Designing a minibinder for a Phyllobacterium transcriptional regulator

The target is a transcriptional regulator with an XRE-family HTH domain, from Phyllobacterium.

Target sequence: MFAPYQLIRAARVALDLRQDELSERAGVSTRAVRQIENGYPVARSTMEQVQGALEEMGVTFVRGGKGYGPGMRLPTSIVARQKFNPC

Starting binder: QSIEEALKIILENKDGKEKEVTLSELEKLDISEYLPDEGGSSEIFISLEAVSLEALKELKKIYEKKYKKSKKINYKLIINILKIFIAIYQ

Modelled complex:
């Protein structure tokens, strides 16, 4: 099962990636990344490529369970070393 | 309910020991054992929460001001966590 689109977007931000950088890594168009991150339907293979790229870069997506919603695990090194974006 | 008390982060050190903290607690915590310079990998767990985007943005501005004044690493970590939460809801 795929992670919620909100967590896909948050994972990209956590990795300090622009949408075009994620699309390049995943091998999909930047438009496809924007569609995913805004909750629009995309082909299953497109979602597999984008989520797979994020997982390869260190994100672990966790389904919701007993008494908690879905989430993600991130290496602290990524969060602590994140560069500030220009915006 | 204050976002600083409502948002929970789980920190895991290199030994796999977990500690659940609020942002308020994270501000005061000695985080040295959770930083990469301790020779291991650590993780942060972040989950979807029911919070206001505007409140998250306002809180981030507060911590950015604190960081400009003191450069404490705890503030930098909190700012980055808030950026991630903001991305969840925008």
């Amino acid at each position: 099962m795929f992670a919620p689109y909100q967590l896909i977007r948050a994972a990209r931000v956590a990795l300090d990636l622009r949408q075009d950088e994620l699309s390049e890594r995943a091998g999909v168009s930047t438009r496809a990344v924007r569609q995913i991150e805004n909750g629009y339907p995309v082909a299953r293979s497109t979602m597999e490529q984008v989520q797979g790229a994020l997982e390869e870069m260190g994100v672990t997506f966790v389904r919701g369970g007993k008494g908690y919603g879905p989430g993600m695990r991130l290496p602290t090194s990524i969060v602590a070393r994140q560069k500030f974006n220009p915006c | 309910q204050s976002i600083e008390e409502a948002l929970k982060i789980i920190l895991e050190n290199k030994d796999g020991k977990e500690k659940e903290v609020t942002l308020s607690e994270l501000e005061k915590l000695d985080i040295s054992e959770y930083l990469p310079d301790e020779g291991g990998s650590s993780e942060i767990f972040i989950s979807l929460e029911a919070v206001s985007l505007e409140a998250l943005k306002e809180l981030k501005k507060i911590y950015e001001k604190k960081y400009k004044k003191s450069k404490k690493i705890n503030y930098k970590l909190i700012i980055n966590i808030l950026k991630i939460f903001i991305a969840i809801y925008q």

All structures and outcomes here are computed predictions about the binding interface, not measurements.

1. Q: The starting binder is the template, the design to beat. What comes of changing its isoleucine 46 to histidine, tyrosine 67 to histidine, lysine 76 to alanine and isoleucine 84 to leucine? A: Predicted affinity falls. The binder shifts, and its strand loses backbone hydrogen bonds to target Met72 and Leu74. Binder positions 67 and 76 give up target Phe84, while helical Leu84 trades target Leu74 and Val79 for Val13 and Ile78.

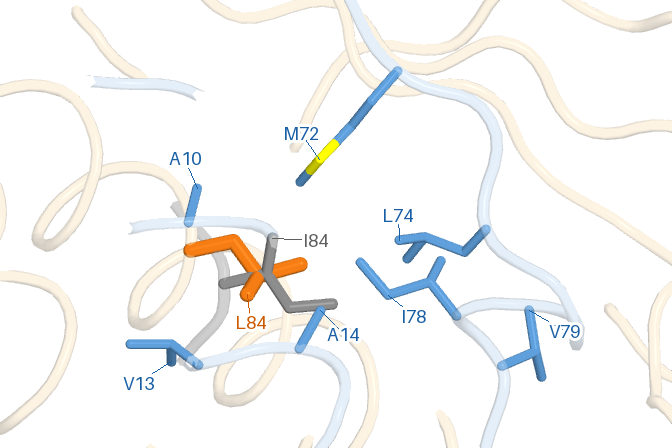
Isoleucine 84 to leucine, with the old side chain gray, the new one orange, and target residues including Val13, Ala14 and Leu74 blue. Here and below, any dashes link polar atoms that lie close in one sampled model; the text goes by what most predictions agree on, which may be fewer bonds.

2. Q: How do isoleucine 44 to lysine and phenylalanine 45 to tyrosine fare in the binder's strand? A: They are predicted to be very harmful. Binder Ile44 pairs its backbone with target Leu74 and rests against Thr76 and Val79. In the shifted pose, Lys44 instead sits beside target Arg73, where like charges probably repel. Tyr45 leaves the target's Val62 and Gly71 to Arg73 for Leu74.

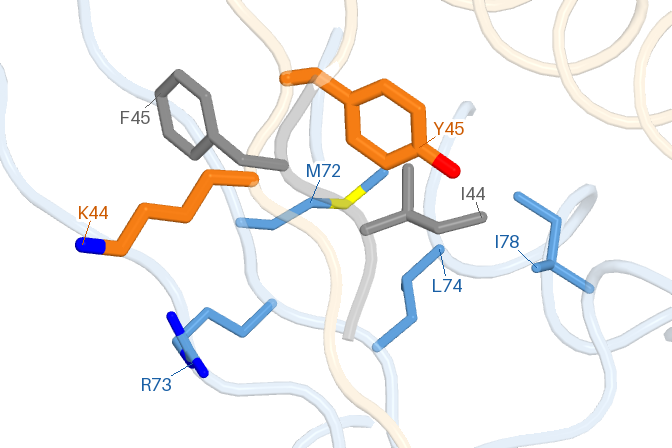
Isoleucine 44 to lysine and phenylalanine 45 to tyrosine near target Arg73 and Leu74, with the old binder laid onto the new pose.

3. Q: What about leucine 35 to tryptophan, isoleucine 44 to leucine, isoleucine 46 to alanine and glutamine 90 to tyrosine? A: This candidate is predicted to bind more weakly. Binder Leu44 bonds to the backbone of target Met72 instead of Leu74, displacing position 46 and suggesting that the strand has slipped. New packing by binder Trp35 on target Ala80, and Tyr90 on target Arg9, apparently cannot compensate.

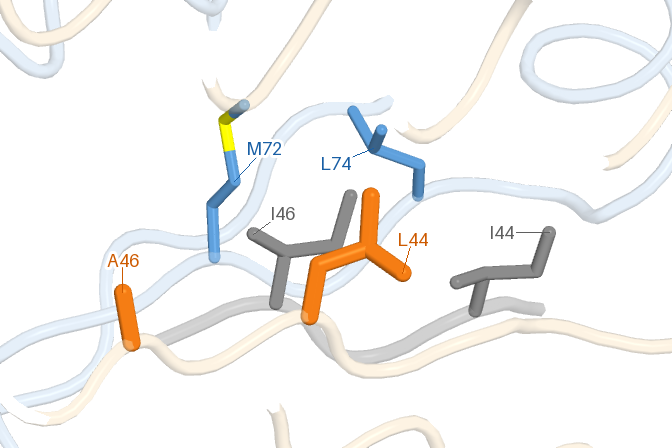
Isoleucine 44 to leucine and isoleucine 46 to alanine beside target Met72 and Leu74, with the old binder laid onto the new pose.

4. Q: What follows from glutamate 43 to serine and isoleucine 46 to phenylalanine? A: The pair is predicted to be harmless, and the template stays. Binder Ser43 gives up a salt bridge to target Arg73 but hydrogen bonds to Thr76 through its backbone. Binder Phe46 preserves the pairing with target Met72 and reaches hydrophobic Leu74 and Val79, so gains and losses may cancel.

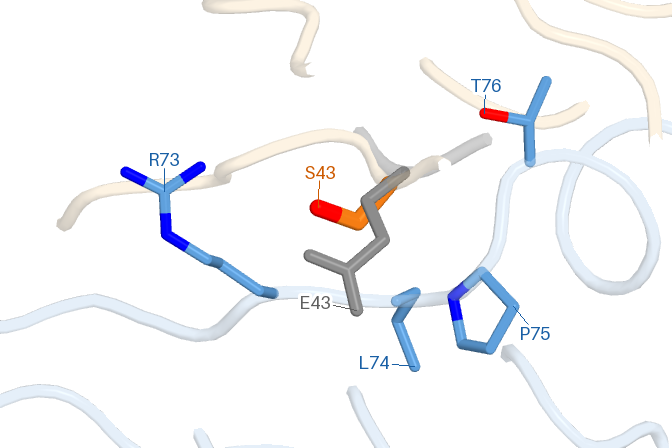
Glutamate 43 to serine beside target Arg73, Leu74 and Thr76.

5. Q: How does the binder take proline 36 to glutamine, isoleucine 44 to serine, lysine 83 to phenylalanine and isoleucine 84 to phenylalanine? A: Predicted affinity falls sharply, and no reliable complex emerges. In the template, binder Ile44 and Ile84 both cover target Val79. Small, polar serine may leave it exposed while the rings crowd the helix interface, but without a dependable pose this is conjecture.

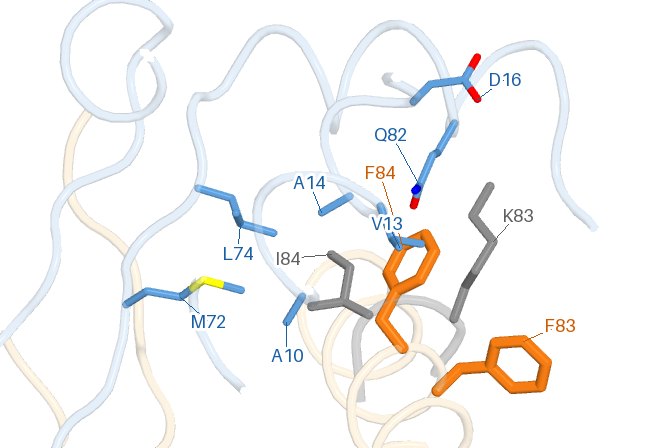
Isoleucine 84 and lysine 83 to phenylalanine near target Val13, Ala14, Leu74 and Gln82.

6. Q: And isoleucine 46 to serine with lysine 83 to serine? A: Much weaker binding is predicted. The binder moves, with Ser46 bonding to the backbone of target Gly69 in place of Met72. Serine favors strands less than isoleucine does, which may contribute. Binder Ser83 lacks lysine's reach, losing a hydrogen bond to target Gln82 and only grazing Val13.

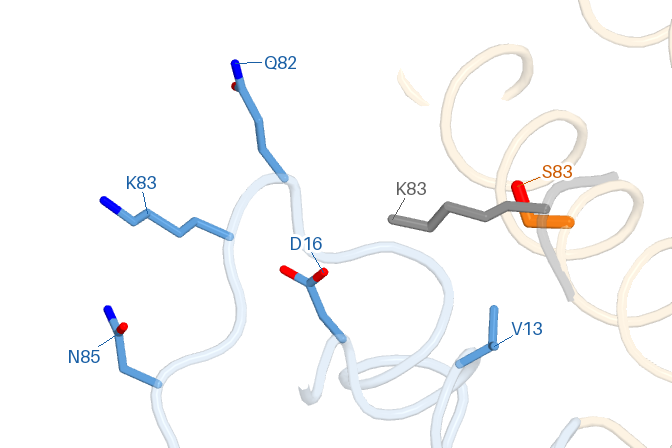
Lysine 83 to serine near target Val13 and Gln82.

7. Q: What is the effect of glutamate 43 to serine, leucine 48 to alanine and isoleucine 84 to alanine? A: Predicted affinity holds about steady, so nothing is adopted. Binder Ala48 lets go of target Pro4, Leu7 and Pro70, and Ala84 retains only faint contacts. Binder Ser43 hydrogen bonds to target Arg73 and Ile46 gains packing on Met72, but the contacts do not fully explain this tolerance.

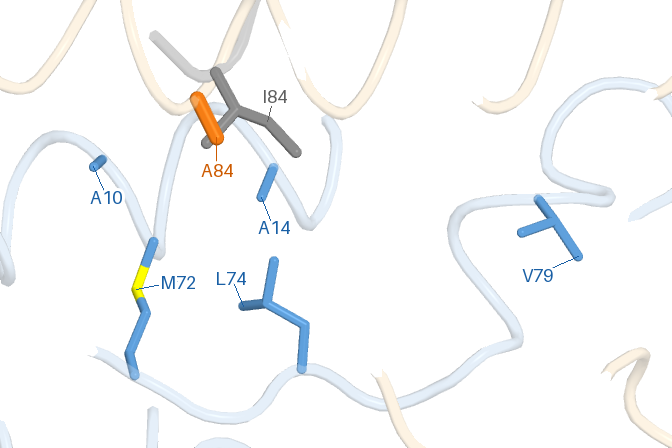
Isoleucine 84 to alanine facing target Ala14, Leu74 and Val79.

8. Q: Where do glutamate 18 to tyrosine, phenylalanine 45 to glycine, leucine 77 to tyrosine and isoleucine 88 to glutamine lead? A: They are predicted to be harmful. Binder Tyr18 loses a salt bridge to target Arg73, and Gly45 makes no lasting contact. Polar Gln88 keeps its backbone bond to target Arg9 but stops packing against Leu7 and Ala10. These losses likely outweigh binder Tyr77's added contact with target Thr76 and Ala80.

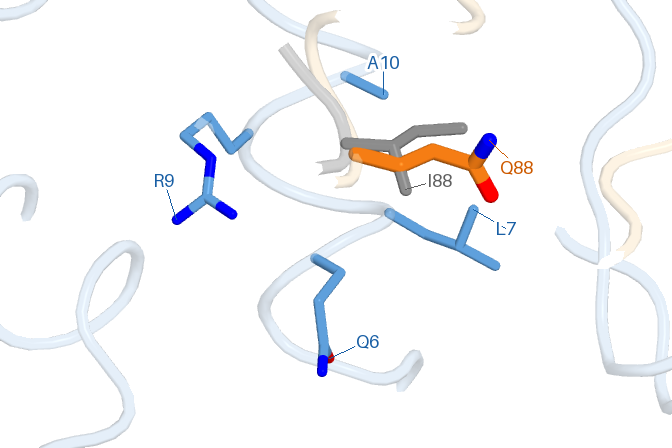
Isoleucine 88 to glutamine beside target Leu7, Arg9 and Ala10.

9. Q: What happens with leucine 48 to valine, isoleucine 81 to phenylalanine, alanine 87 to phenylalanine and isoleucine 88 to valine? A: The candidate is predicted to bind far more weakly, with no trustworthy placement. The template's Ala87 nestles against target Ala10 and Val13, where a ring might not fit, though the cause cannot be singled out.

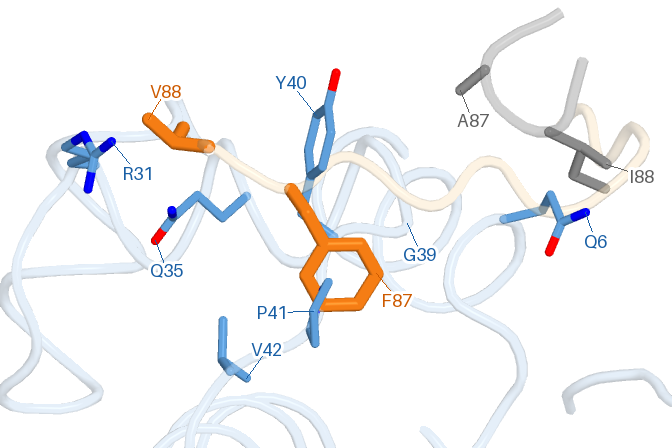
Alanine 87 to phenylalanine and isoleucine 88 to valine, laid onto the earlier pose, with target residues including Gln6, Tyr40 and Pro41.

10. Q: How about leucine 35 to valine, isoleucine 44 to lysine and phenylalanine 45 to methionine? A: Predicted affinity drops steeply. As the pose changes, binder Lys44 loses the backbone pairing with target Leu74, and neither Val35 nor Met45 holds a contact. Both Lys44 candidates dislodge the strand, suggesting that a charge suits this hydrophobic spot poorly.

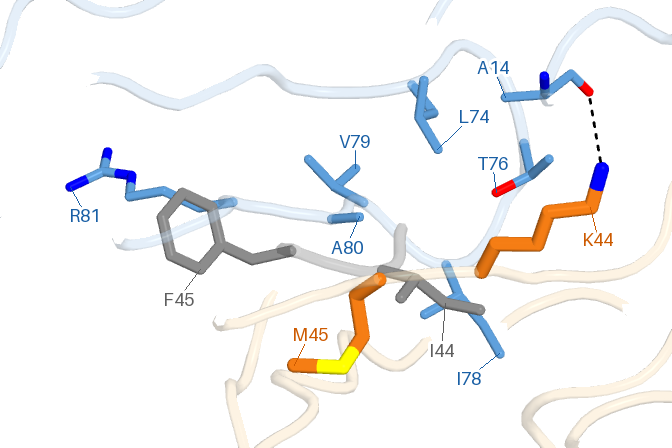
Isoleucine 44 to lysine and phenylalanine 45 to methionine near target Leu74, Thr76 and Val79, with the old binder laid onto the new pose.

11. Q: What do serine 42 to asparagine, glutamate 43 to lysine and leucine 48 to methionine bring? A: They are predicted to be helpful, and this becomes the template. Binder Asn42 keeps the backbone pairing with target Thr76. Lys43 trades the salt bridge to target Arg73 for hydrogen bonds to Gly58, Thr60 and Thr76. Flexible Met48 retains leucine's contacts and adds target Gln6. The broader contact plausibly helps, though the credit cannot be divided.

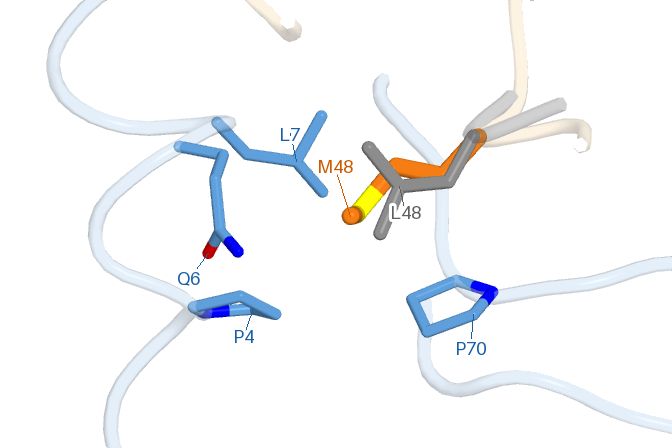
Leucine 48 to methionine against target Pro4, Gln6, Leu7 and Pro70.

12. Q: On this template, what comes of alanine 6 to serine and phenylalanine 45 to glutamate? A: The pair is predicted to be neutral and is not kept. Binder position 6 stays clear of the target. Glu45 surrenders the ring's packing on target Val62, Tyr68, Gly71 and Met72 but forms a salt bridge to Arg73, apparently an even exchange.

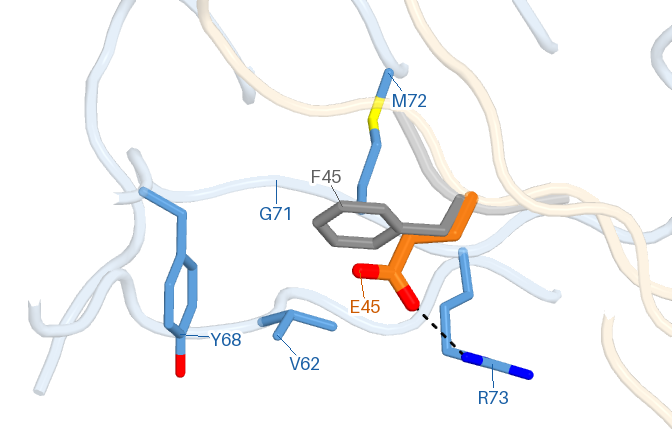
Phenylalanine 45 to glutamate near target Val62, Tyr68 and Arg73.

13. Q: Do proline 36 to alanine and alanine 55 to glutamate matter? A: Predicted affinity rises, and both enter the template. Neither new residue, in a binder loop and helix respectively, steadily touches the target, so any effect is probably indirect. Binder Ile44 and Leu77 gain packing on target Thr76, while Glu18 loses its salt bridge to target Arg73. The contacts offer no clear explanation.

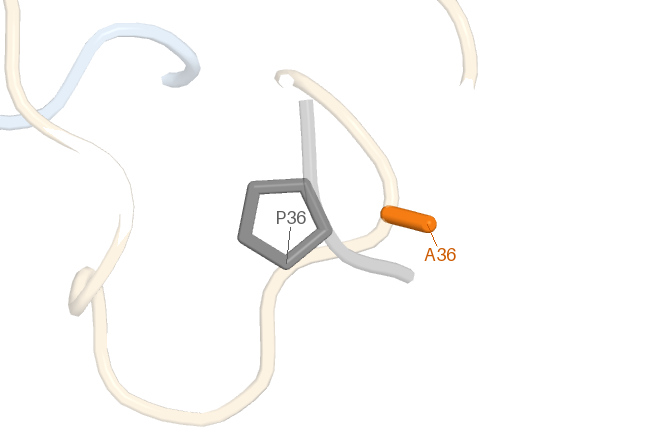
Proline 36 to alanine, with no target residue close enough to draw.

14. Q: What results from glutamate 12 to isoleucine, isoleucine 31 to valine, phenylalanine 45 to glutamate and leucine 59 to alanine? A: This candidate is predicted to bind more tightly and becomes the template. The salt bridge to target Arg73 passes from binder position 12 to Glu45, while Ile12 packs against the arginine. Binder Val31 and Ala59 make no steady contact. Since Glu45 brings no gain in candidate 12, the benefit may depend on its companions.

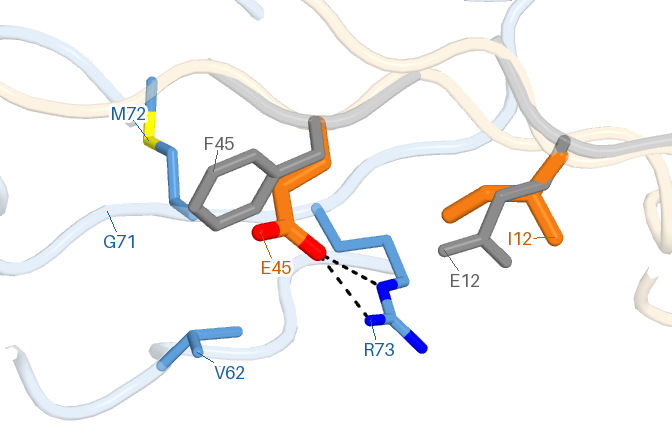
Phenylalanine 45 to glutamate and glutamate 12 to isoleucine around target Val62, Met72 and Arg73.

15. Q: How do aspartate 37 to glutamate, isoleucine 81 to alanine and lysine 83 to glutamate turn out? A: They are predicted to be very harmful. All three binder positions only skim the target beforehand, so direct contacts explain little. Elsewhere, binder Ile44 loses its hydrogen bond to target Thr76, and Ile46 its packing on Met72. Shrinking Ile81 or reversing the charge at 83 may unsettle the binder's helix.

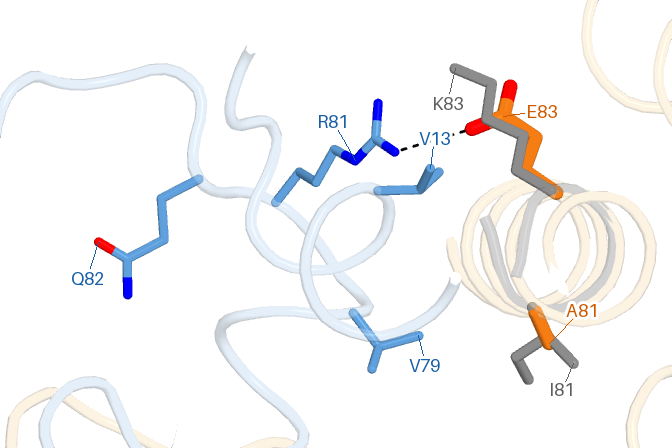
Lysine 83 to glutamate and isoleucine 81 to alanine near target Val13, Val79 and Gln82.

16. Q: What about tyrosine 34 to phenylalanine, isoleucine 44 to glycine and lysine 76 to isoleucine? A: Predicted affinity falls sharply, leaving no credible pose. Binder Tyr34 and Lys76 are peripheral in the template, whereas Ile44 engages target Leu74, Thr76 and Val79. Glycine, flexible and without a side chain, is therefore the likeliest cause.

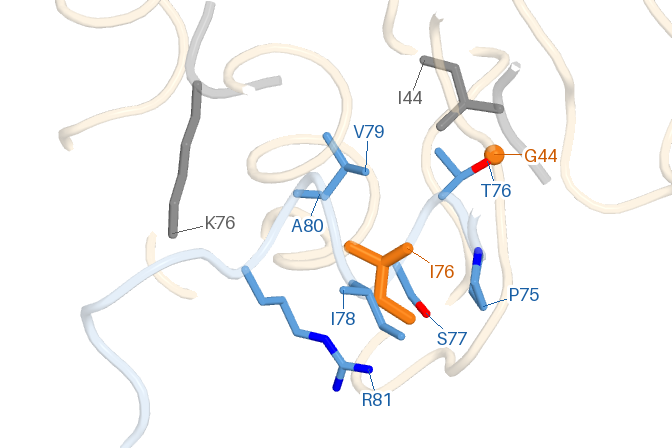
Isoleucine 44 to glycine and lysine 76 to isoleucine near target Thr76, Val79 and Ala80, laid onto the earlier pose.

The best design is candidate 14, which also carries the substitutions of candidates 11 and 13. It is predicted to bind far more tightly than the start, with a confidently modelled interface.

Final binder: QSIEEALKIILINKDGKEKEVTLSELEKLDVSEYLADEGGSNKIEISMEAVSLEELKEAKKIYEKKYKKSKKINYKLIINILKIFIAIYQ

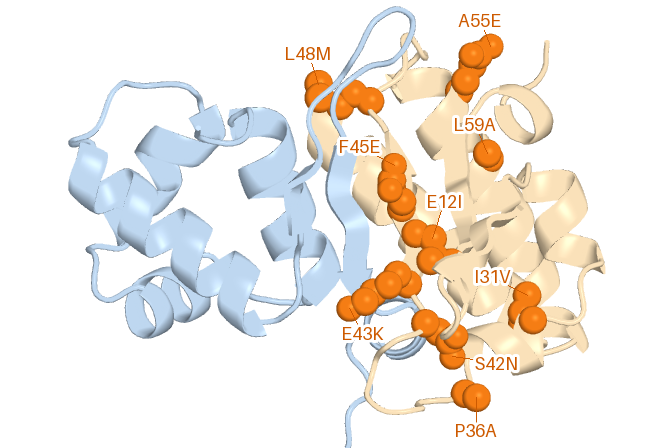
The final complex, with the target pale blue, the binder pale orange and the changed side chains as orange spheres.

The predictions favor a binder whose residues 42 to 48 pair their backbone with target Thr76, Leu74, Met72 and Pro70. Isoleucine is favored at binder position 44, since every candidate replacing it does worse, although none changes it alone. Position 46 suits a large hydrophobic residue, isoleucine or phenylalanine. Target Arg73 is well served by binder Glu45 and Ile12 together, and the best design combines these with Asn42, Lys43 and Met48.

The binder's last helix supplies the other face: Leu77, Asn80 and Ile84 around target Val79, with small Ala87 and hydrophobic Ile88 against target Ala10. Alanine is tolerated at binder positions 48 and 84 in one combination. With the caution that substitutions come in groups, the predictions argue against lysine, serine or glycine at 44, small or polar residues at 46, rings at 84 or 87, and replacing the binder's Lys83.